Q: The target is a DUF4145 domain-containing protein from Pseudomonadota.

Target sequence: MTTVAHFDNRDQILFDIAAYWPSTKTVEDTIPERARTFLTQAIASVHAPAGAVMLTASSVDAMLKEKGLKDGSLYKRIDQAATEHLITTEMAQWAHQVRLGANEQRHADEDAVLPNEADADRAIEFALALAQFLFVLPARVSAGLKRAGDSGQ

Starting binder: SELLRKIRRLRKKFLRADARLERLARELARAKKDGGGDSPQVEALKAKLERLERRMKTILSQIFEALAKYFRERQRRSSASS

Here is the predicted structure of the unmutated complex.
Amino acid sequence: MTTVAHFDNRDQILFDIAAYWPSTKTVEDTIPERARTFLTQAIASVHAPAGAVMLTASSVDAMLKEKGLKDGSLYKRIDQAATEHLITTEMAQWAHQVRLGANEQRHADEDAVLPNEADADRAIEFALALAQFLFVLPARVSAGLKRAGDSGQ
Amino acid sequence: SELLRKIRRLRKKFLRADARLERLARELARAKKDGGGDSPQVEALKAKLERLERRMKTILSQIFEALAKYFRERQRRSSASS
Repeated sequence: MTTVAHFDNRDQILFDIAAYWPSTKTVEDTIPERARTFLTQAIASVHAPAGAVMLTASSVDAMLKEKGLKDGSLYKRIDQAATEHLITTEMAQWAHQVRLGANEQRHADEDAVLPNEADADRAIEFALALAQFLFVLPARVSAGLKRAGDSGQ
Repeated sequence: SELLRKIRRLRKKFLRADARLERLARELARAKKDGGGDSPQVEALKAKLERLERRMKTILSQIFEALAKYFRERQRRSSASS
């Protein structure tokens, strides 16, 4: 079941991605509700990878809107997020890859390559890392500061 | 590969910073209880907590960067071998 006796390059990539992101148990609730809902649905839908990629893009969209980036296309809002230093250039590149993948599935283009489960897993892992960067980590710091004040009550 | 080793090293760094975040939050709560919310110790701990957050965000960005480079190199090798 979990024994991996033989690797190829694709299997090594998936193994390394899964091993490096920290668990987000208690801090998942700090992800804004719409973004969290889409991300939860994407995770549950990895066996239907096209749907999972579209749900992941919806989660990224909701995350940017929560940060006040509401005007224009998702393309423009991702670029604006990078320009304003809300996210890094590398995060914007990954967000654009998720956006492009979702657009292909939404349009049902006959020539579009369908995503597989590994593609969905990568998109989901990016969205989890983006949520960590934008919401989870700042909320843990803020909760630490707030909890300390509350304990003085 | 060197990129994978870098990613693993960065992950360990992030996990150590995460453990320190928990310790600093507890130290801050105690300092407020002992000396009140305005003490120099409380202000120093708040500053440390904020600096740690910035450092942890930098580590995440470095992991993103290393992963992006790793996938680009893997894709080039796959295309070249077809």

All structures and outcomes here are computed, with no measured affinities behind them.

The first round puts glutamate in place of the binder's Arg8, which has no steady contact, and asparagine in place of Leu21, which rests against the target's Arg140. What happens?

A: The pair is predicted to be harmful. No reliable pose emerges, so contacts cannot explain why, and the starting binder remains the working design.

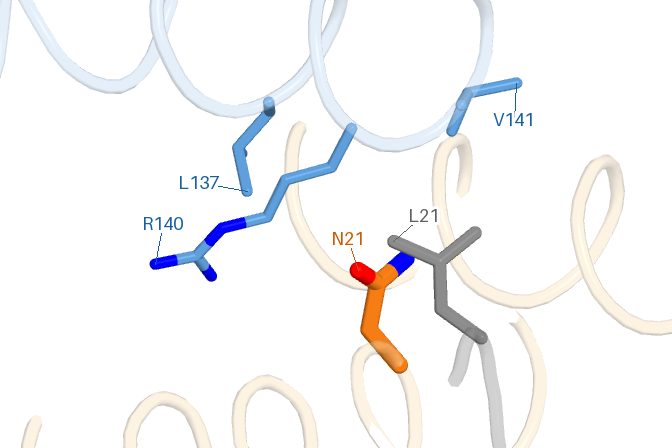
Asparagine in place of Leu21 near target Arg140, with the old side chain gray, the new orange and target residues blue. Here and below, any dashes link polar atoms that lie close in one sampled model; the text goes by what most predictions agree on, which may be fewer bonds.

Q: What about tyrosine in place of Phe14, which touches target Pro22, and threonine in place of Ala68, which touches target Trp94?

A: The modelled interface improves, and both are kept. Tyr14 hydrogen-bonds to target Gln132, and Thr68 to Trp94. Each adds a hydroxyl near a polar partner, though either could carry the gain.

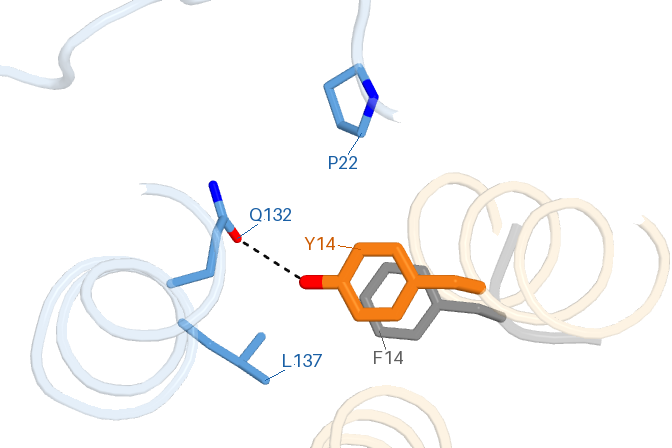
Tyrosine in place of Phe14, with target Pro22 and Gln132.

Q: Arg8 now hydrogen-bonds to target Tyr20. And with phenylalanine in its place?

A: That is predicted to be harmless, but is not adopted. Phe8 finds no steady partner, suggesting the hydrogen bond is dispensable.

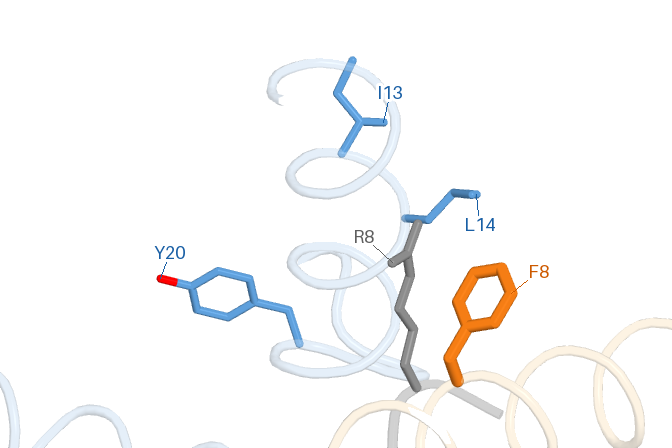
Phenylalanine in place of Arg8, with target Ile13 and Tyr20.

Q: How does leucine fare in place of Phe64, which lies against target Met91, Trp94, Phe126 and Ala129?

A: It is predicted to bind better and joins the working design. Leu64 trades Trp94 for target Leu130, and Thr68 loses its hydrogen bond. The smaller side chain may let the helix settle, since the pose shifts, bringing binder Leu60 onto Ala129 and Leu67 onto target Arg122 and Phe126.

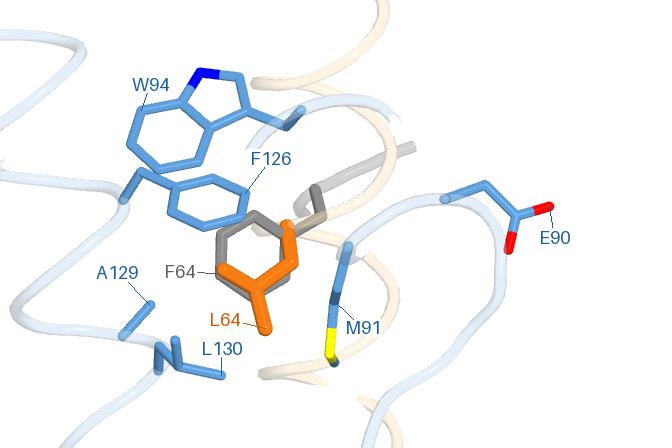
Leucine in place of Phe64, with target Met91, Phe126, Ala129 and Leu130.

Q: And arginine in place of Lys57, which leans on target Phe133?

A: The prediction hardly moves, so lysine stays. Arginine's similarly long chain covers the same ring.

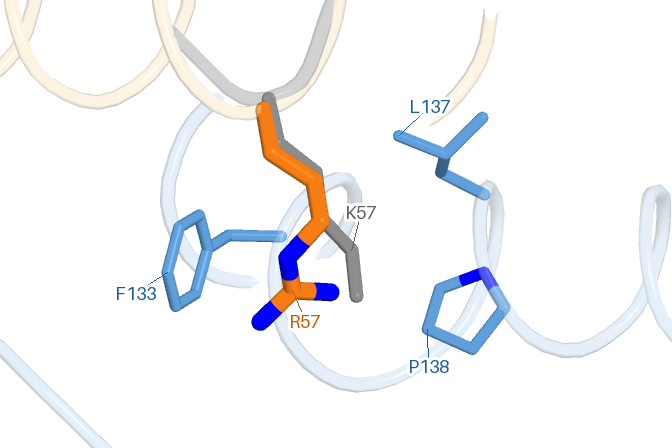
Arginine in place of Lys57, with target Phe133.

Q: Arg11 touches target Tyr20 and Trp21 and forms a salt bridge with Glu125, while Arg72 hydrogen-bonds to target Gln93. What about tyrosine in place of Arg11 and lysine in place of Arg72?

A: The modelled interface deteriorates, and both are dropped. In a shifted pose, Tyr11 touches target Ile17 and Tyr20, while Lys72 has no steady partner. Either lost polar link could matter.

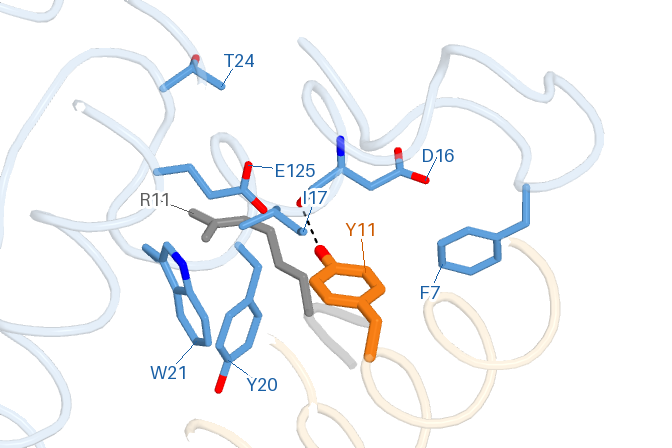
Tyrosine in place of Arg11, with target Ile17, Tyr20 and Glu125.

Q: What of methionine in place of Lys57, on target Phe133?

A: It is predicted to be harmless and is not kept. Met57 also reaches target Leu137 and Pro138 without benefit; positive charge seems unnecessary here.

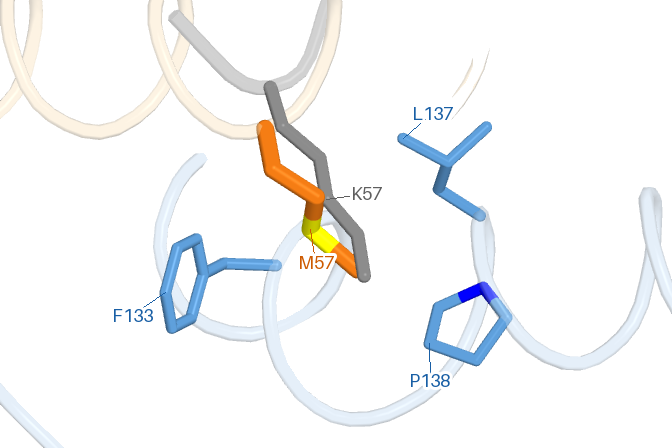
Methionine in place of Lys57, with target Phe133, Leu137 and Pro138.

Q: Next come proline in place of Glu22, which grazes target Arg140, and tryptophan in place of Tyr70, which rests on target Arg122.

A: Predicted binding is about level, and the working design stands. Pro22 still grazes Arg140, despite proline's tendency to strain helices. Trp70 spreads onto target Ala118 and Asp119 for no net gain.

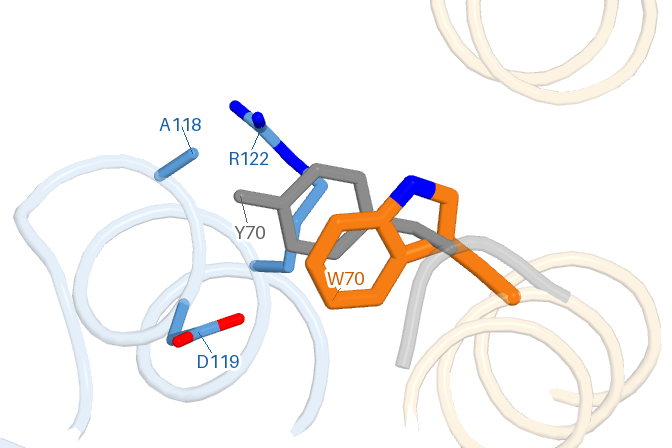
Tryptophan in place of Tyr70, with target Ala118, Asp119 and Arg122.

Q: What about valine in place of both Arg8, now brushing target Phe15, and Leu49, which contacts target Val141 and Leu145?

A: This is predicted to bind much worse and is discarded. Val8 has no steady contact, and Val49 loses Val141. Since position 8 tolerates phenylalanine, shortening Leu49 is the likelier cause, though valine also suits helices poorly.

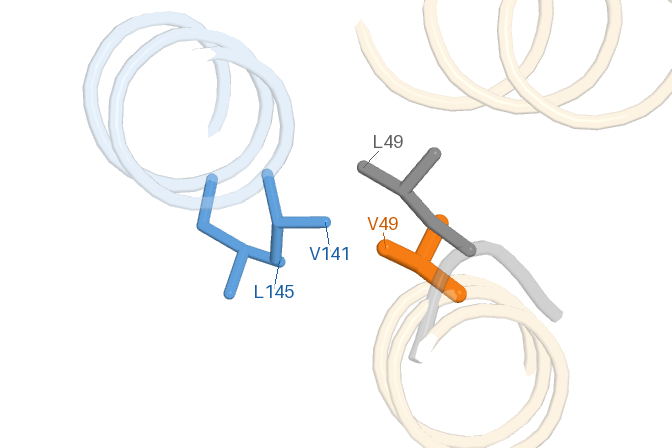
Valine in place of Leu49, with target Val141 and Leu145.

Q: Lys32 hydrogen-bonds to the backbone of target Gly144 and sits against the like-charged Arg147. How does tryptophan do in its place?

A: It is predicted to be harmful, so lysine remains. Trp32 lies on target Ala148 and Gly149 without that hydrogen bond. Its bulk may drive the accompanying shift, which takes binder Leu60 and Leu64 off target Ala129.

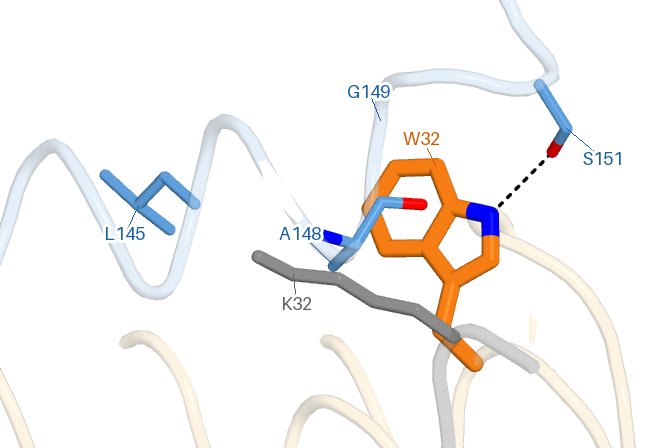
Tryptophan in place of Lys32, with target Ala148 and Gly149.

Q: And lysine in place of Arg11, the partner of target Glu125, with histidine in place of Phe71, which touches target Trp94, Arg122 and Ala123?

A: The modelled interface deteriorates, and neither is retained. Lys11 only skims target Phe15 and Glu125. His71 keeps Trp94 and hydrogen-bonds to Arg122, but the pose moves. Charge alone may not replace arginine's reach, though histidine could also be responsible.

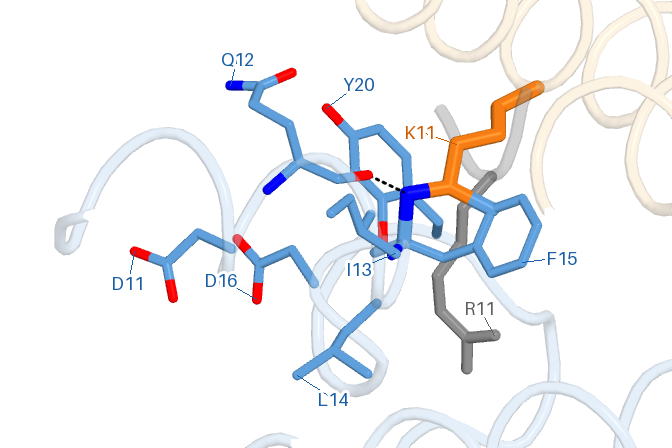
Lysine in place of Arg11, with target Phe15 and Tyr20.

Q: Asp18 forms a salt bridge with target Arg140. What does tyrosine in its place do?

A: It is predicted to be very harmful, and aspartate stays. Tyr18 meets target Pro22, Val136 and Leu137 in an altered pose. Those contacts apparently cannot make up for the lost charge pair.

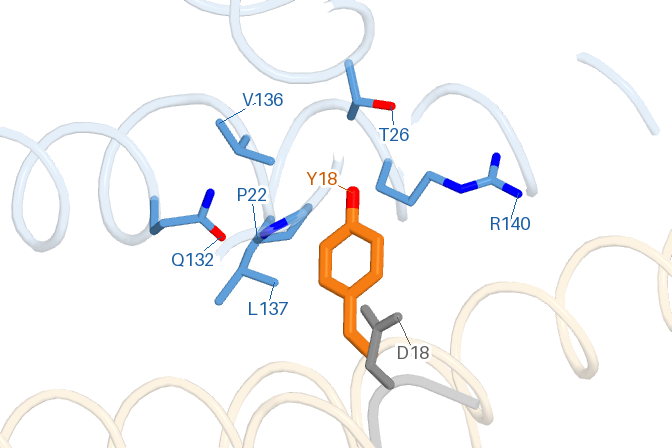
Tyrosine in place of Asp18, with target Pro22, Val136 and Arg140.

Q: What about threonine in place of Arg11, with its Glu125 salt bridge, and methionine in place of Thr68, which touches target Trp94?

A: The pair is predicted to bind far worse and is set aside. The binder shifts, Thr11 merely brushes target Ile13, and Met68 touches Gln93 and Trp94. Every replacement of Arg11 has fared worse, suggesting it matters, but always alongside another substitution.

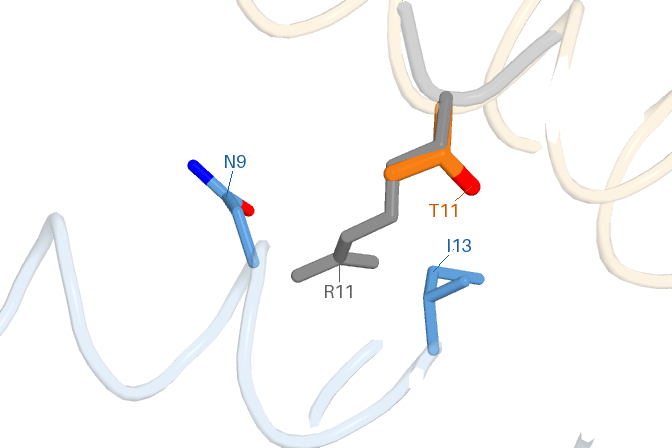
Threonine in place of Arg11, with target Asn9 and Ile13.

Q: And lysine in place of Leu60, which nestles against target Ala129, Gln132 and Phe133?

A: The modelled interface deteriorates sharply, so leucine stays. No dependable pose is found, probably because burying a charge in this largely nonpolar patch is costly.

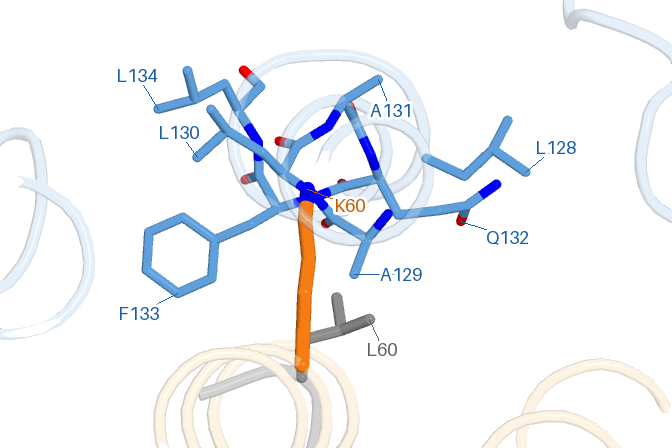
Lysine in place of Leu60, with target Ala129, Gln132 and Phe133.

Q: This round has phenylalanine in place of Ile7, which grazes target Glu125, and tryptophan in place of Leu67, which contacts target Arg122, Glu125 and Phe126.

A: Together they are predicted to be harmful, and are dropped. Phe7 skims target Tyr20, while Trp67 touches Ile17, Trp94 and Glu125. The added bulk may displace the binder, whose Leu60 leaves target Ala129.

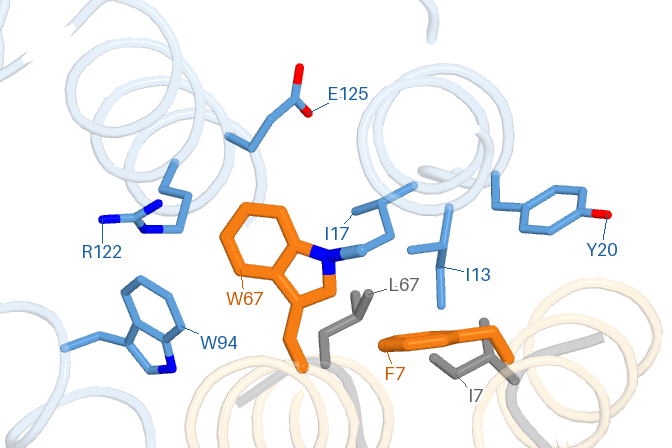
Tryptophan in place of Leu67 and phenylalanine in place of Ile7, with target Ile17, Tyr20 and Trp94.

Q: How about arginine in place of Tyr70, on target Arg122?

A: It is predicted to bind much worse, so tyrosine remains. Arg70 finds no steady contact, and the pose changes. Tyrosine and tryptophan can both lie against Arg122, whereas another positive charge is probably repelled.

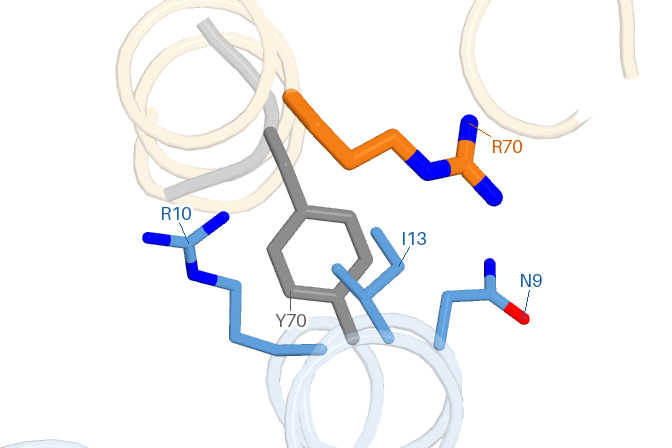
Arginine in place of Tyr70, with target Asn9, Arg10 and Ile13.

Q: And leucine in place of Lys46, which touches target Leu145, with isoleucine in place of Lys57, on target Phe133?

A: The pair is predicted to be very harmful and is discarded. No trustworthy pose remains to explain it. Position 57 accepts long, flexible chains, so branching might fit poorly, but Leu46 could equally be the cause.

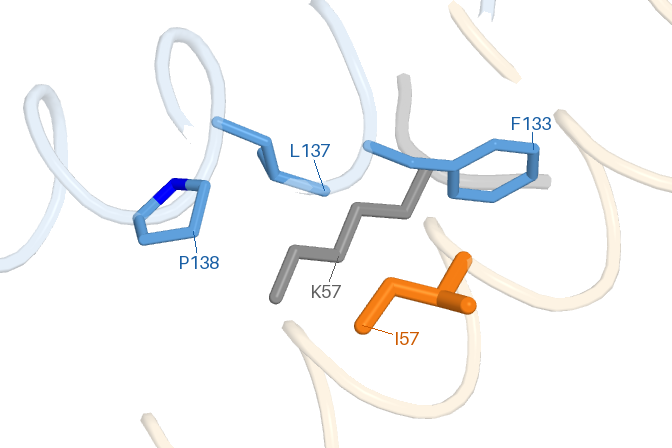
Isoleucine in place of Lys57, with target Phe133, Leu137 and Pro138.

Q: What about isoleucine in place of both Ala25, which has no steady contact, and Leu60, on target Ala129, Gln132 and Phe133?

A: The modelled interface improves, and both enter the working design. Ile25 reaches target Gly144, while Ile60 keeps leucine's partners and adds Trp21. As the pose shifts, binder Ser61 hydrogen-bonds to target Thr88, and Leu64's backbone to Trp94. Fuller nonpolar packing plausibly helps, though neither substitution is isolated.

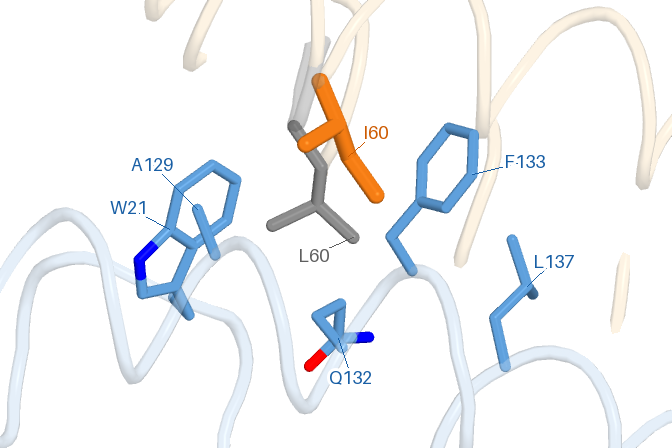
Isoleucine in place of Leu60, with target Trp21, Ala129, Gln132 and Phe133.

Q: And arginine in place of Lys32, now skimming target Leu145 and Gly149, with glutamate in place of Lys46, on Leu145?

A: They are predicted to be harmless, and are not adopted. Glu46 keeps Leu145. Arg32 hydrogen-bonds to the backbone of target Gly144 and Leu145, but nearby target Lys146 shares its charge, perhaps cancelling any gain.

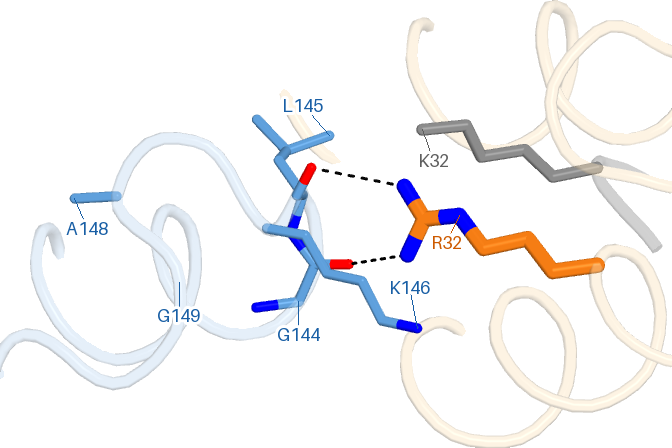
Arginine in place of Lys32, with target Gly144, Leu145 and Lys146.

Q: Which design is best overall?

A: The one carrying Tyr14, Ile25, Ile60, Leu64 and Thr68. It is predicted to bind far better than the start, with a confidently modelled interface.

Final binder: SELLRKIRRLRKKYLRADARLERLIRELARAKKDGGGDSPQVEALKAKLERLERRMKTIISQILEALTKYFRERQRRSSASS

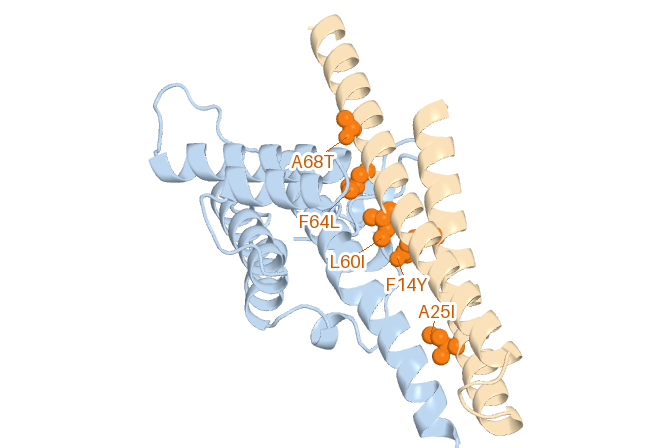
The final complex, with the target pale blue, the binder pale orange and substituted side chains as orange spheres.

Q: What does this target want from a binder?

A: The predictions favor medium-sized nonpolar side chains at the core: isoleucine at binder position 60, against target Trp21, Ala129 and Phe133, and leucine at 64, against Met91, Trp94 and Phe126. They also favor aspartate at 18 facing target Arg140 and an aromatic ring at 70.

Paired substitutions lend more tentative support to Arg11 by target Tyr20, hydroxyls at 14 and 68 for target Gln132 and Trp94, and Ile25 and Leu49 along the target's Val141 to Leu145 stretch. Position 57 accepts several long, flexible side chains.

The predictions argue against positive charge at 60 or 70, bulky rings at 18 or 32 and, less certainly, tryptophan at 67 or valine at 49.